Designing a minibinder against an Anopheles Retrotrans_gag domain

The target was a Retrotrans_gag domain-containing protein from Anopheles, possibly a single domain of it: MGPELNNAFKFLVTPKQPEEIPYEDLRKTLENHFDRKKNKFVESVKFRNIVQQKGETIAQFVLRLKQGAAYCEYETFLDRMLIEQMLHGMEARDICDEIIAKNPSTFKEAFDIALALEATRNT

The starting design was a 70-residue minibinder: PSQRELIERIDELMMEALSKAEKGESREAVGRPFAQAFQVLRENPGDEKLHRVAYDAMETVKTVYKLRNQ

Structure prediction before any mutation:
Amino acid sequence: MGPELNNAFKFLVTPKQPEEIPYEDLRKTLENHFDRKKNKFVESVKFRNIVQQKGETIAQFVLRLKQGAAYCEYETFLDRMLIEQMLHGMEARDICDEIIAKNPSTFKEAFDIALALEATRNT
Amino acid sequence: PSQRELIERIDELMMEALSKAEKGESREAVGRPFAQAFQVLRENPGDEKLHRVAYDAMETVKTVYKLRNQ
């Protein structure tokens, strides 16, 4: 919790001491304010922590990556961010190395390579 | 429901479809979550972000389905 948020809480509750502000009403107001808008940097920090889980296929992992990127506002950088996070987080490091060696230009290319290699290994 | 909730619903449907496609289930079984996702989109025709996110997820699942059914 940053100093600015702590200061806002202090300002909102403290200066009118003769009567306490009902906690439940204040809580709802603050929750609604912060729930109404996702913070793109908070979402980006979460996105960069998304890694392939044990037993998760590359396609399942990629769906989670795309879900996690939905509110990151990466715009024209989205393809690059998806490629980098897939390579960073994927379990099969040999597949990762092969994708890097092919130097794909789009996320679709990187994903198709990953799917093909996974299918070959799981025959 | 909010856009976030609608996107979460689409994500759940596409994860279900993906699981079925990966297990080799029938076209009908894989298609049912797609039909539900299309209904969500029909009910929200002006939500550009919802449609973009949904079609991107659908294409991911379709790619896997086509590989599985070669």

All structures and outcomes here were computed, and none was measured in an experiment.

The binder laid its first and third helices against a mostly helical surface. From helix 1, Ile7 rested on target Tyr71, Met15 and Leu18 covered target Gln60 and Leu63, and Glu22 hydrogen-bonded to target Thr57 and Gln60. From helix 3, Asp56 formed a salt bridge with target Lys66, while Thr60, Val64 and Leu67 lay along a hydrophobic strip made of target Leu63, Phe111 and Leu115.

Variant 1. The edit p.Glu8Asp shortened a helix 1 side chain that had no steady contact with the target. With it in place, predicted binding was far weaker than for the starting design. Asp8 found no partner either, but the binder shifted, its Ile7 leaving target Tyr71 and its Lys49 settling against target Ala70. Aspartate suits helices less well than glutamate, but the contacts did not explain so large a loss.

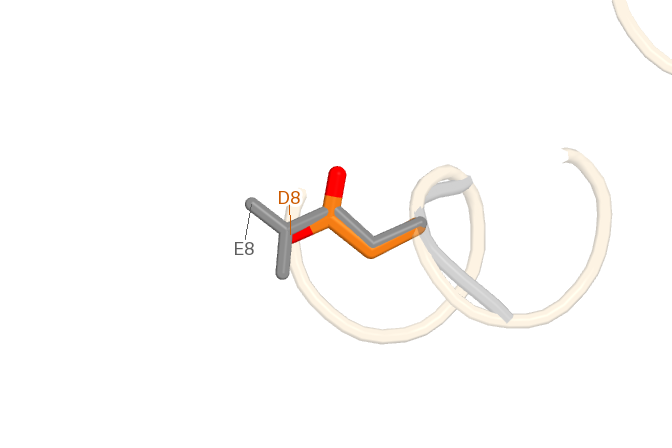
Close-up of p.Glu8Asp with the old binder laid onto the new pose, old side chain gray and new one orange; target residues, blue in other close-ups, are too distant to be drawn. Throughout, dashed lines are the polar contacts of just the one model drawn; the discussion ignores those that don't recur across predictions.

Variant 2. The edit p.Thr60Asp replaced a helix 3 threonine that touched target Leu63 and Phe111 and hydrogen-bonded to target Lys66. Once it was made, the binder was predicted to bind far more loosely. Asp60 formed a salt bridge with Lys66 and still met Phe111, but lost Leu63, and the pose moved, separating binder Ile7 from target Tyr71. The ion pair probably could not repay the cost of stripping water from a carboxylate in hydrophobic surroundings.

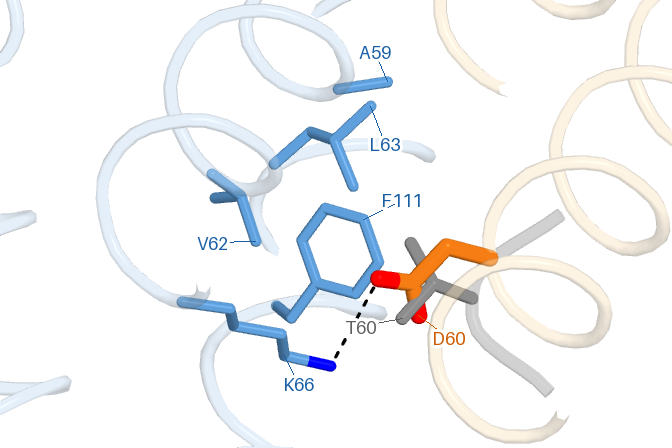
Close-up of p.Thr60Asp with target Ala59, Val62, Leu63, Lys66 and Phe111.

Variant 3. The edit p.Arg4Lys changed a helix 1 arginine that leaned on the similarly charged target Lys38. When it was introduced, predicted affinity held. The pose shifted and Lys4 no longer leaned on Lys38, but the two charges stayed close, so any repulsion presumably remained.

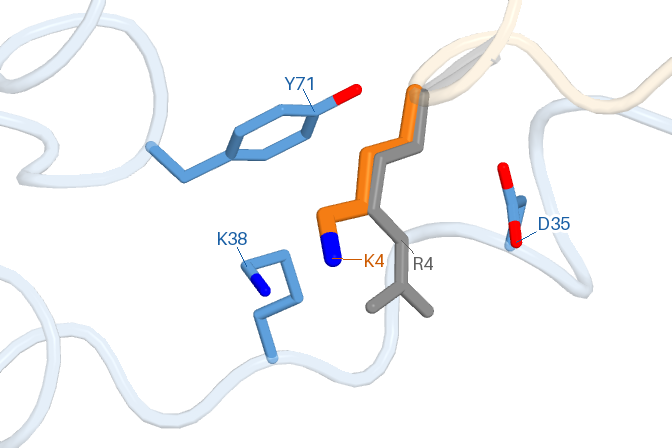
Close-up of p.Arg4Lys with target Asp35, Lys38 and Tyr71, the old binder laid onto the new pose.

Variant 4. The edit p.Asp11Lys reversed the charge of a helix 1 residue lying against target Gln67. The binder bearing it fell far short of the best design so far, still the starting one, in predicted binding. It could not be placed reliably on the target, so its contacts were unknown. Repulsion from nearby target Lys66 was one possible cause.

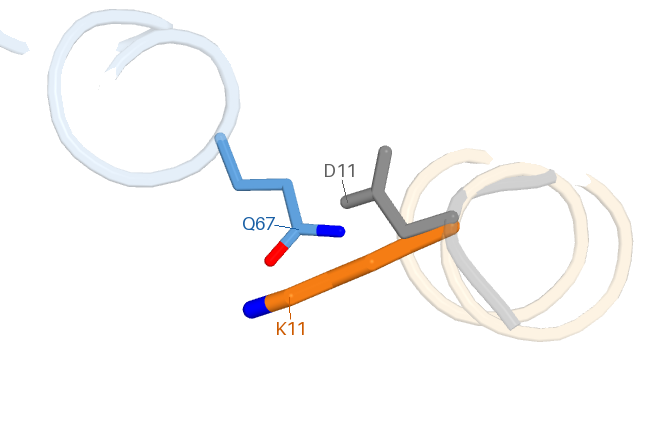
Close-up of p.Asp11Lys with target Gln67, the variant laid onto the earlier design's pose.

Variant 5. The edit p.Leu67Arg replaced a helix 3 leucine that rested on target Leu115. With arginine there, predicted binding was far stronger, and this became the best design so far. In a shifted pose, Arg67 kept Leu115 and also reached target Ala116. A long side chain with a polar tip may have suited this spot, its stem covering the hydrophobic surface while its end stayed in water.

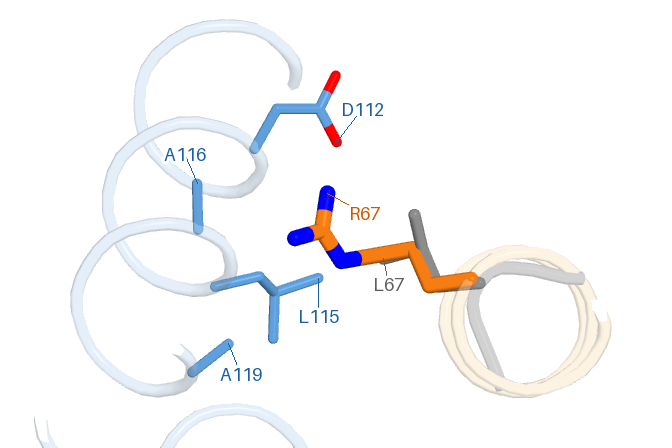
Close-up of p.Leu67Arg with target Asp112, Leu115, Ala116 and Ala119, the old binder laid onto the new pose.

Variant 6. The edit p.Asp11Phe put an aromatic ring in place of the aspartate beside target Gln67. Once it was added, the binder was predicted to bind more tightly, and this became the best design so far. Phe11 spread across target Leu63, Lys66 and Gln67, probably burying nonpolar surface that aspartate could not cover. The pose also moved: binder Arg4 left target Lys38 for Tyr71 and a salt bridge with Glu43, and binder Val53 met target Ala70, while binder Gln3 and Lys49 lost touch with Tyr71.

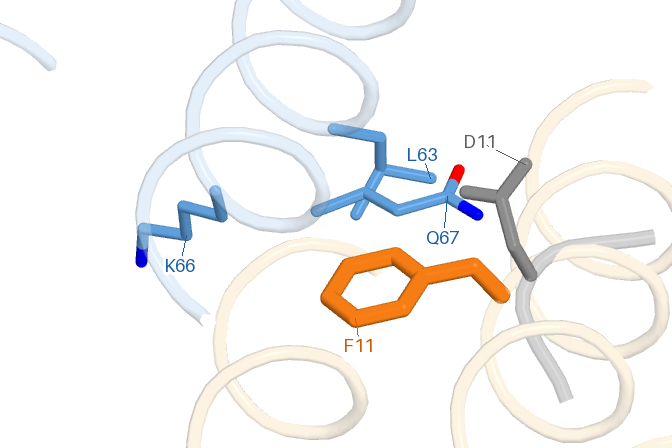
Close-up of p.Asp11Phe with target Leu63, Lys66 and Gln67.

Variant 7. Made on the design carrying p.Asp11Phe/p.Leu67Arg, the edit p.Glu8Arg reversed a charge that now just grazed target Gln67 and Tyr71. When it went in, predicted affinity stayed about level, and the edit was not kept. Arg8 only brushed Gln67, probably too lightly for its charge to matter. Binder Gln3 and Lys49 returned to Tyr71, while binder Val53 left target Ala70.

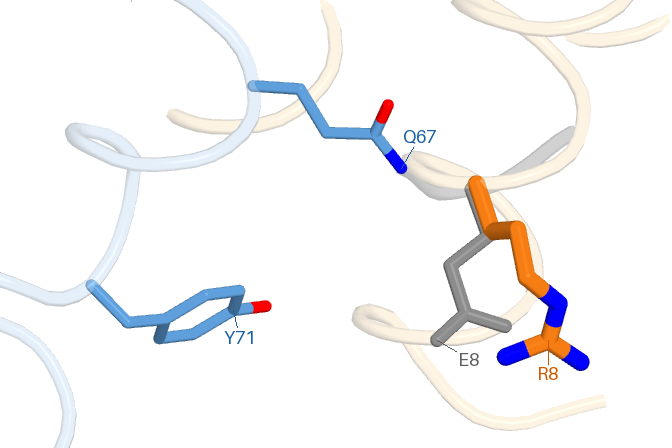
Close-up of p.Glu8Arg with target Gln67 and Tyr71.

Variant 8. The edit p.Arg4Lys was made again, with the arginine now paired with target Glu43, touching Tyr71 and near the positive Lys46. The binder bearing it was predicted to perform like the best design so far, which stood. Lys4 kept both the salt bridge and the Tyr71 contact, suggesting that either basic residue could fill this role.

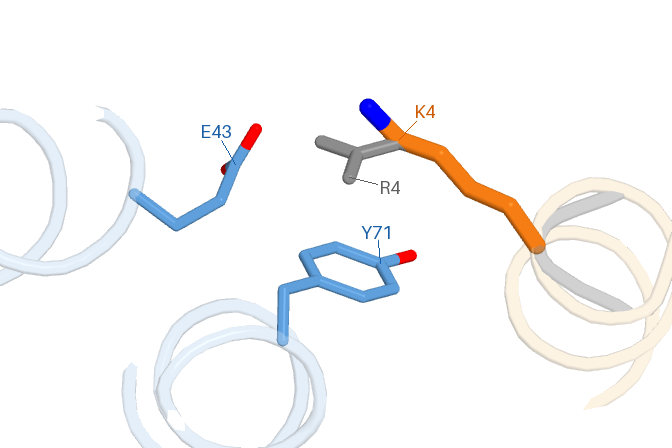
Close-up of p.Arg4Lys with target Glu43 and Tyr71, the old binder laid onto the new pose.

Variant 9. The edit p.Arg4Ser removed the charge and most of the length of the arginine that reached target Glu43 and Tyr71. With serine in place, predicted binding was about the same, and arginine was retained. Ser4 lost the salt bridge but touched Tyr71 and made a backbone hydrogen bond with it, as binder Gln3 and Lys49 also engaged that tyrosine. The bridge was apparently dispensable, perhaps because these contacts compensated.

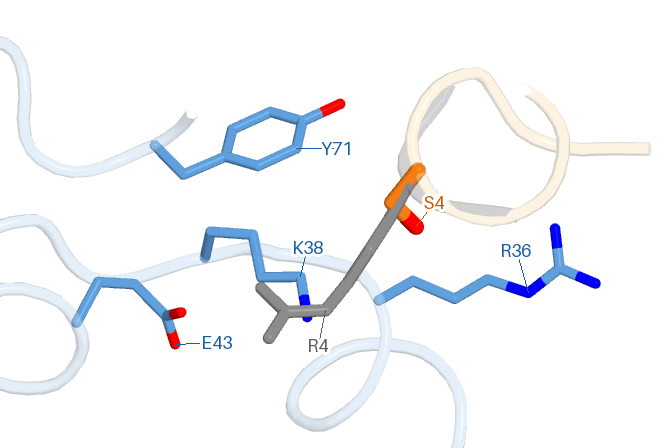
Close-up of p.Arg4Ser with target Arg36, Lys38, Glu43 and Tyr71.

Variant 10. The edit p.Glu8Asp was repeated, this time on a glutamate at the fringe of target Gln67 and Tyr71. Once it was made, the binder was predicted to bind much as before, and it was not carried forward. Asp8 hydrogen-bonded to both residues, and binder Met15 moved from target Gln60 to Arg64. The contrast with variant 1 suggested that an edit's effect depended on the surrounding design and its pose.

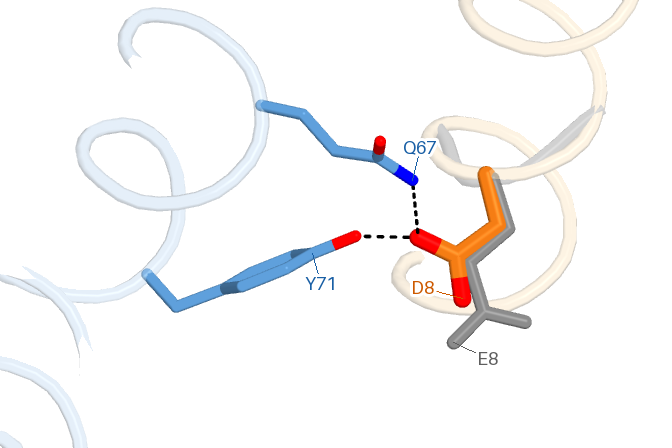
Close-up of p.Glu8Asp with target Gln67 and Tyr71, the old binder laid onto the new pose.

Variant 11. The edit p.Arg4Leu put a hydrophobic residue where arginine met target Glu43 and Tyr71. When it was introduced, predicted affinity fell sharply, and no trustworthy pose emerged. The missing salt bridge was an unlikely explanation, since serine had done without it. More plausibly, leucine was a poor match for this charged edge of the site.

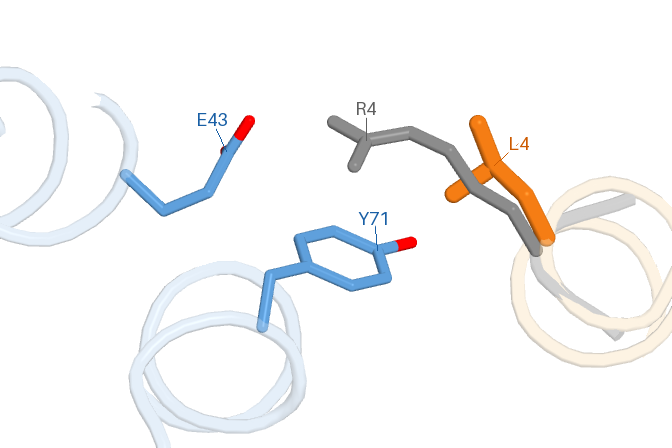
Close-up of p.Arg4Leu with target Glu43 and Tyr71, the variant laid onto the earlier design's pose.

Variant 12. The edit p.Arg67Glu reversed the charge of the binder residue lying over target Leu115 and Ala116. The binder bearing it roughly matched the best design so far in predicted binding, without replacing it. Glu67 kept Leu115 but not Ala116, so neither the positive charge nor the extra reach seemed essential to the gain in variant 5.

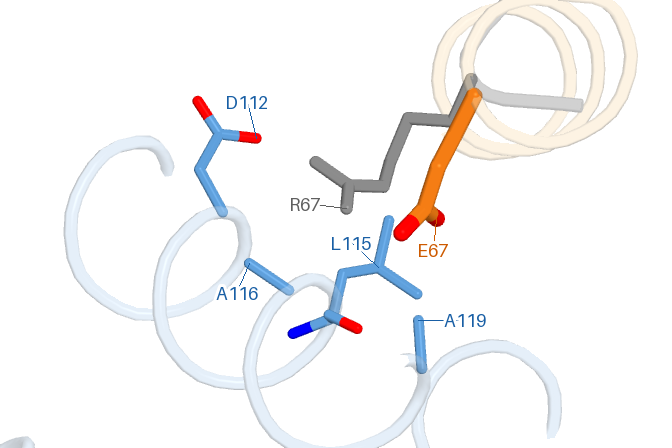
Close-up of p.Arg67Glu with target Asp112, Leu115, Ala116 and Ala119.

Variant 13. The edit p.Arg4Asp placed an acid where arginine paired with target Glu43 and touched Tyr71. With it in place, predicted binding was about unchanged, and arginine stayed. The pose shifted, bringing Asp4 against target Lys38 and Tyr71 and moving binder Met15 from target Gln60 to Arg64. With both acidic and basic target residues nearby, this position apparently needed polarity more than a particular charge.

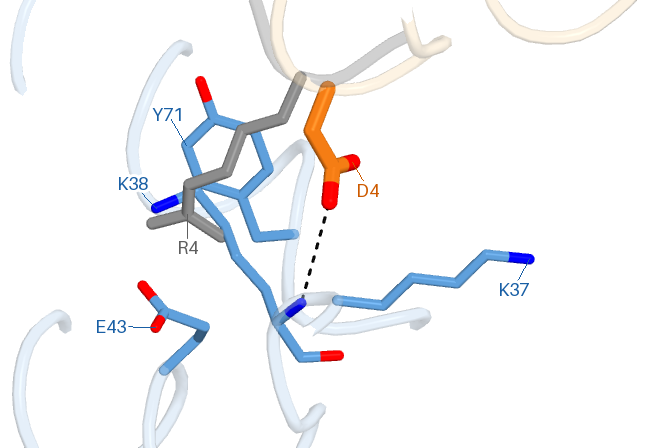
Close-up of p.Arg4Asp with target Lys37, Lys38, Glu43 and Tyr71.

Variant 14. The edit p.Lys49Phe replaced a helix 3 lysine that hydrogen-bonded to the backbone of target Ala70. Once it was made, the binder was predicted to bind about as tightly, and the edit was set aside. Phe49 lay against target Ala70 and Tyr71; binder Gln3 regained its hydrogen bond to Tyr71, and binder Val53 lost Ala70. The gains and losses probably cancelled.

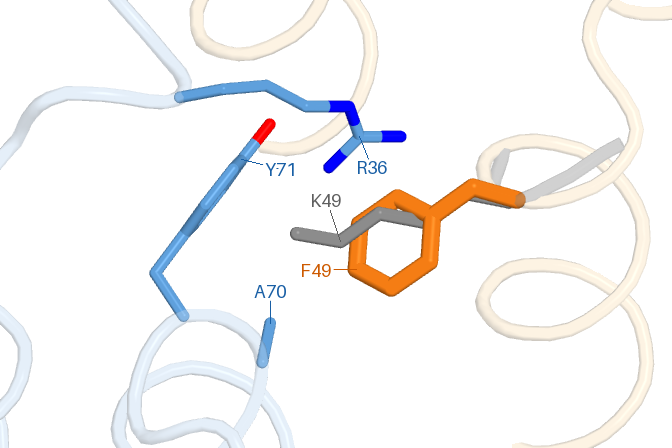
Close-up of p.Lys49Phe with target Arg36, Ala70 and Tyr71, the old binder laid onto the new pose.

Variant 15. The edit p.Arg67Gln neutralized the binder residue covering target Leu115 and Ala116. When it went in, predicted affinity held, and arginine remained. Like glutamate, the glutamine touched only Leu115. Positive, negative and neutral residues had now behaved alike, pointing to their shared flexible stem and polar end as the likely advantage over leucine.

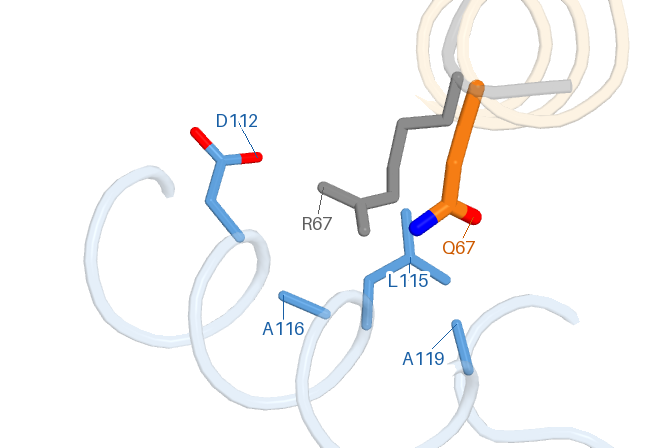
Close-up of p.Arg67Gln with target Asp112, Leu115, Ala116 and Ala119.

Variant 16. The edit p.Ala57Val enlarged a helix 3 residue that only skimmed target Leu63. The binder bearing it was predicted to perform on a par with the best design so far, and it was not kept. Binder Val57 and Val61 both met Leu63, but binder Phe11 lost it, and binder Met15 moved from target Gln60 to Arg64. The added bulk seemed to redistribute the packing without improving it.

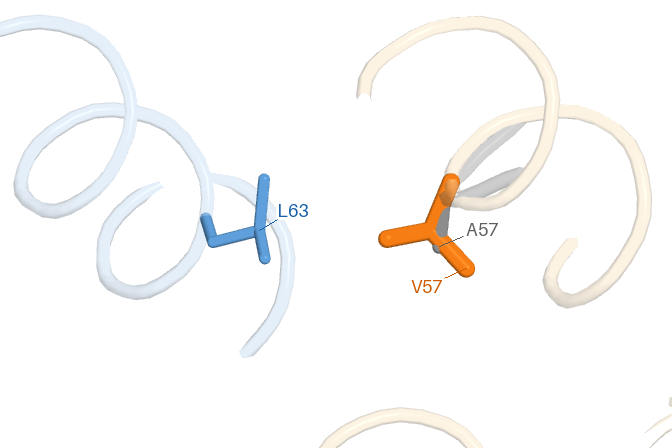
Close-up of p.Ala57Val with target Leu63.

The best design overall carried p.Asp11Phe/p.Leu67Arg and was predicted to bind far more strongly than the start, with a confidently modelled interface: PSQRELIERIFELMMEALSKAEKGESREAVGRPFAQAFQVLRENPGDEKLHRVAYDAMETVKTVYKRRNQ

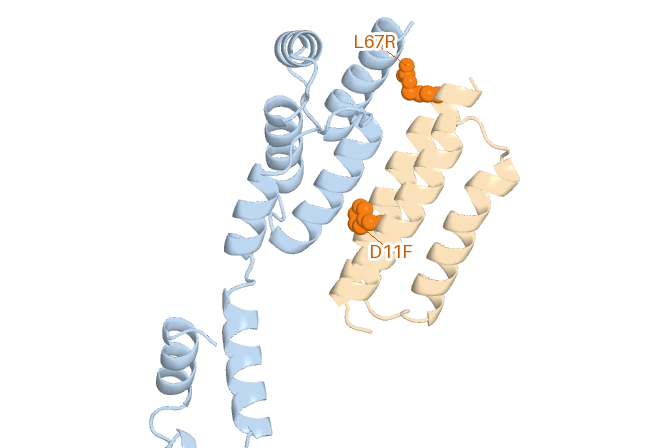
The whole final complex, with the target pale blue, the binder pale orange and the side chains that differ from the start as orange spheres.

The predictions favored hydrophobic cover around target Leu63, supplied by binder Phe11, Met15 and Leu18, and the small, uncharged binder Thr60 between target Leu63, Lys66 and Phe111. Over target Leu115, beside binder Val64, they favored a long polar residue at position 67, whether arginine, glutamate or glutamine. Binder Ile7 on target Tyr71, Glu22 at target Thr57 and Gln60, Asp56 at target Lys66 and Thr63 at target Lys108 completed the modelled interface, though none was edited to test its worth.

At the edges, binder position 4 accepted every polar residue tried, while the edits at 8, 49 and 57 brought no predicted gain. The choices to avoid, by these predictions, were lysine at 11, aspartate at 60 and leucine at 4 or 67, with aspartate at 8 a risk that depended on the rest of the design.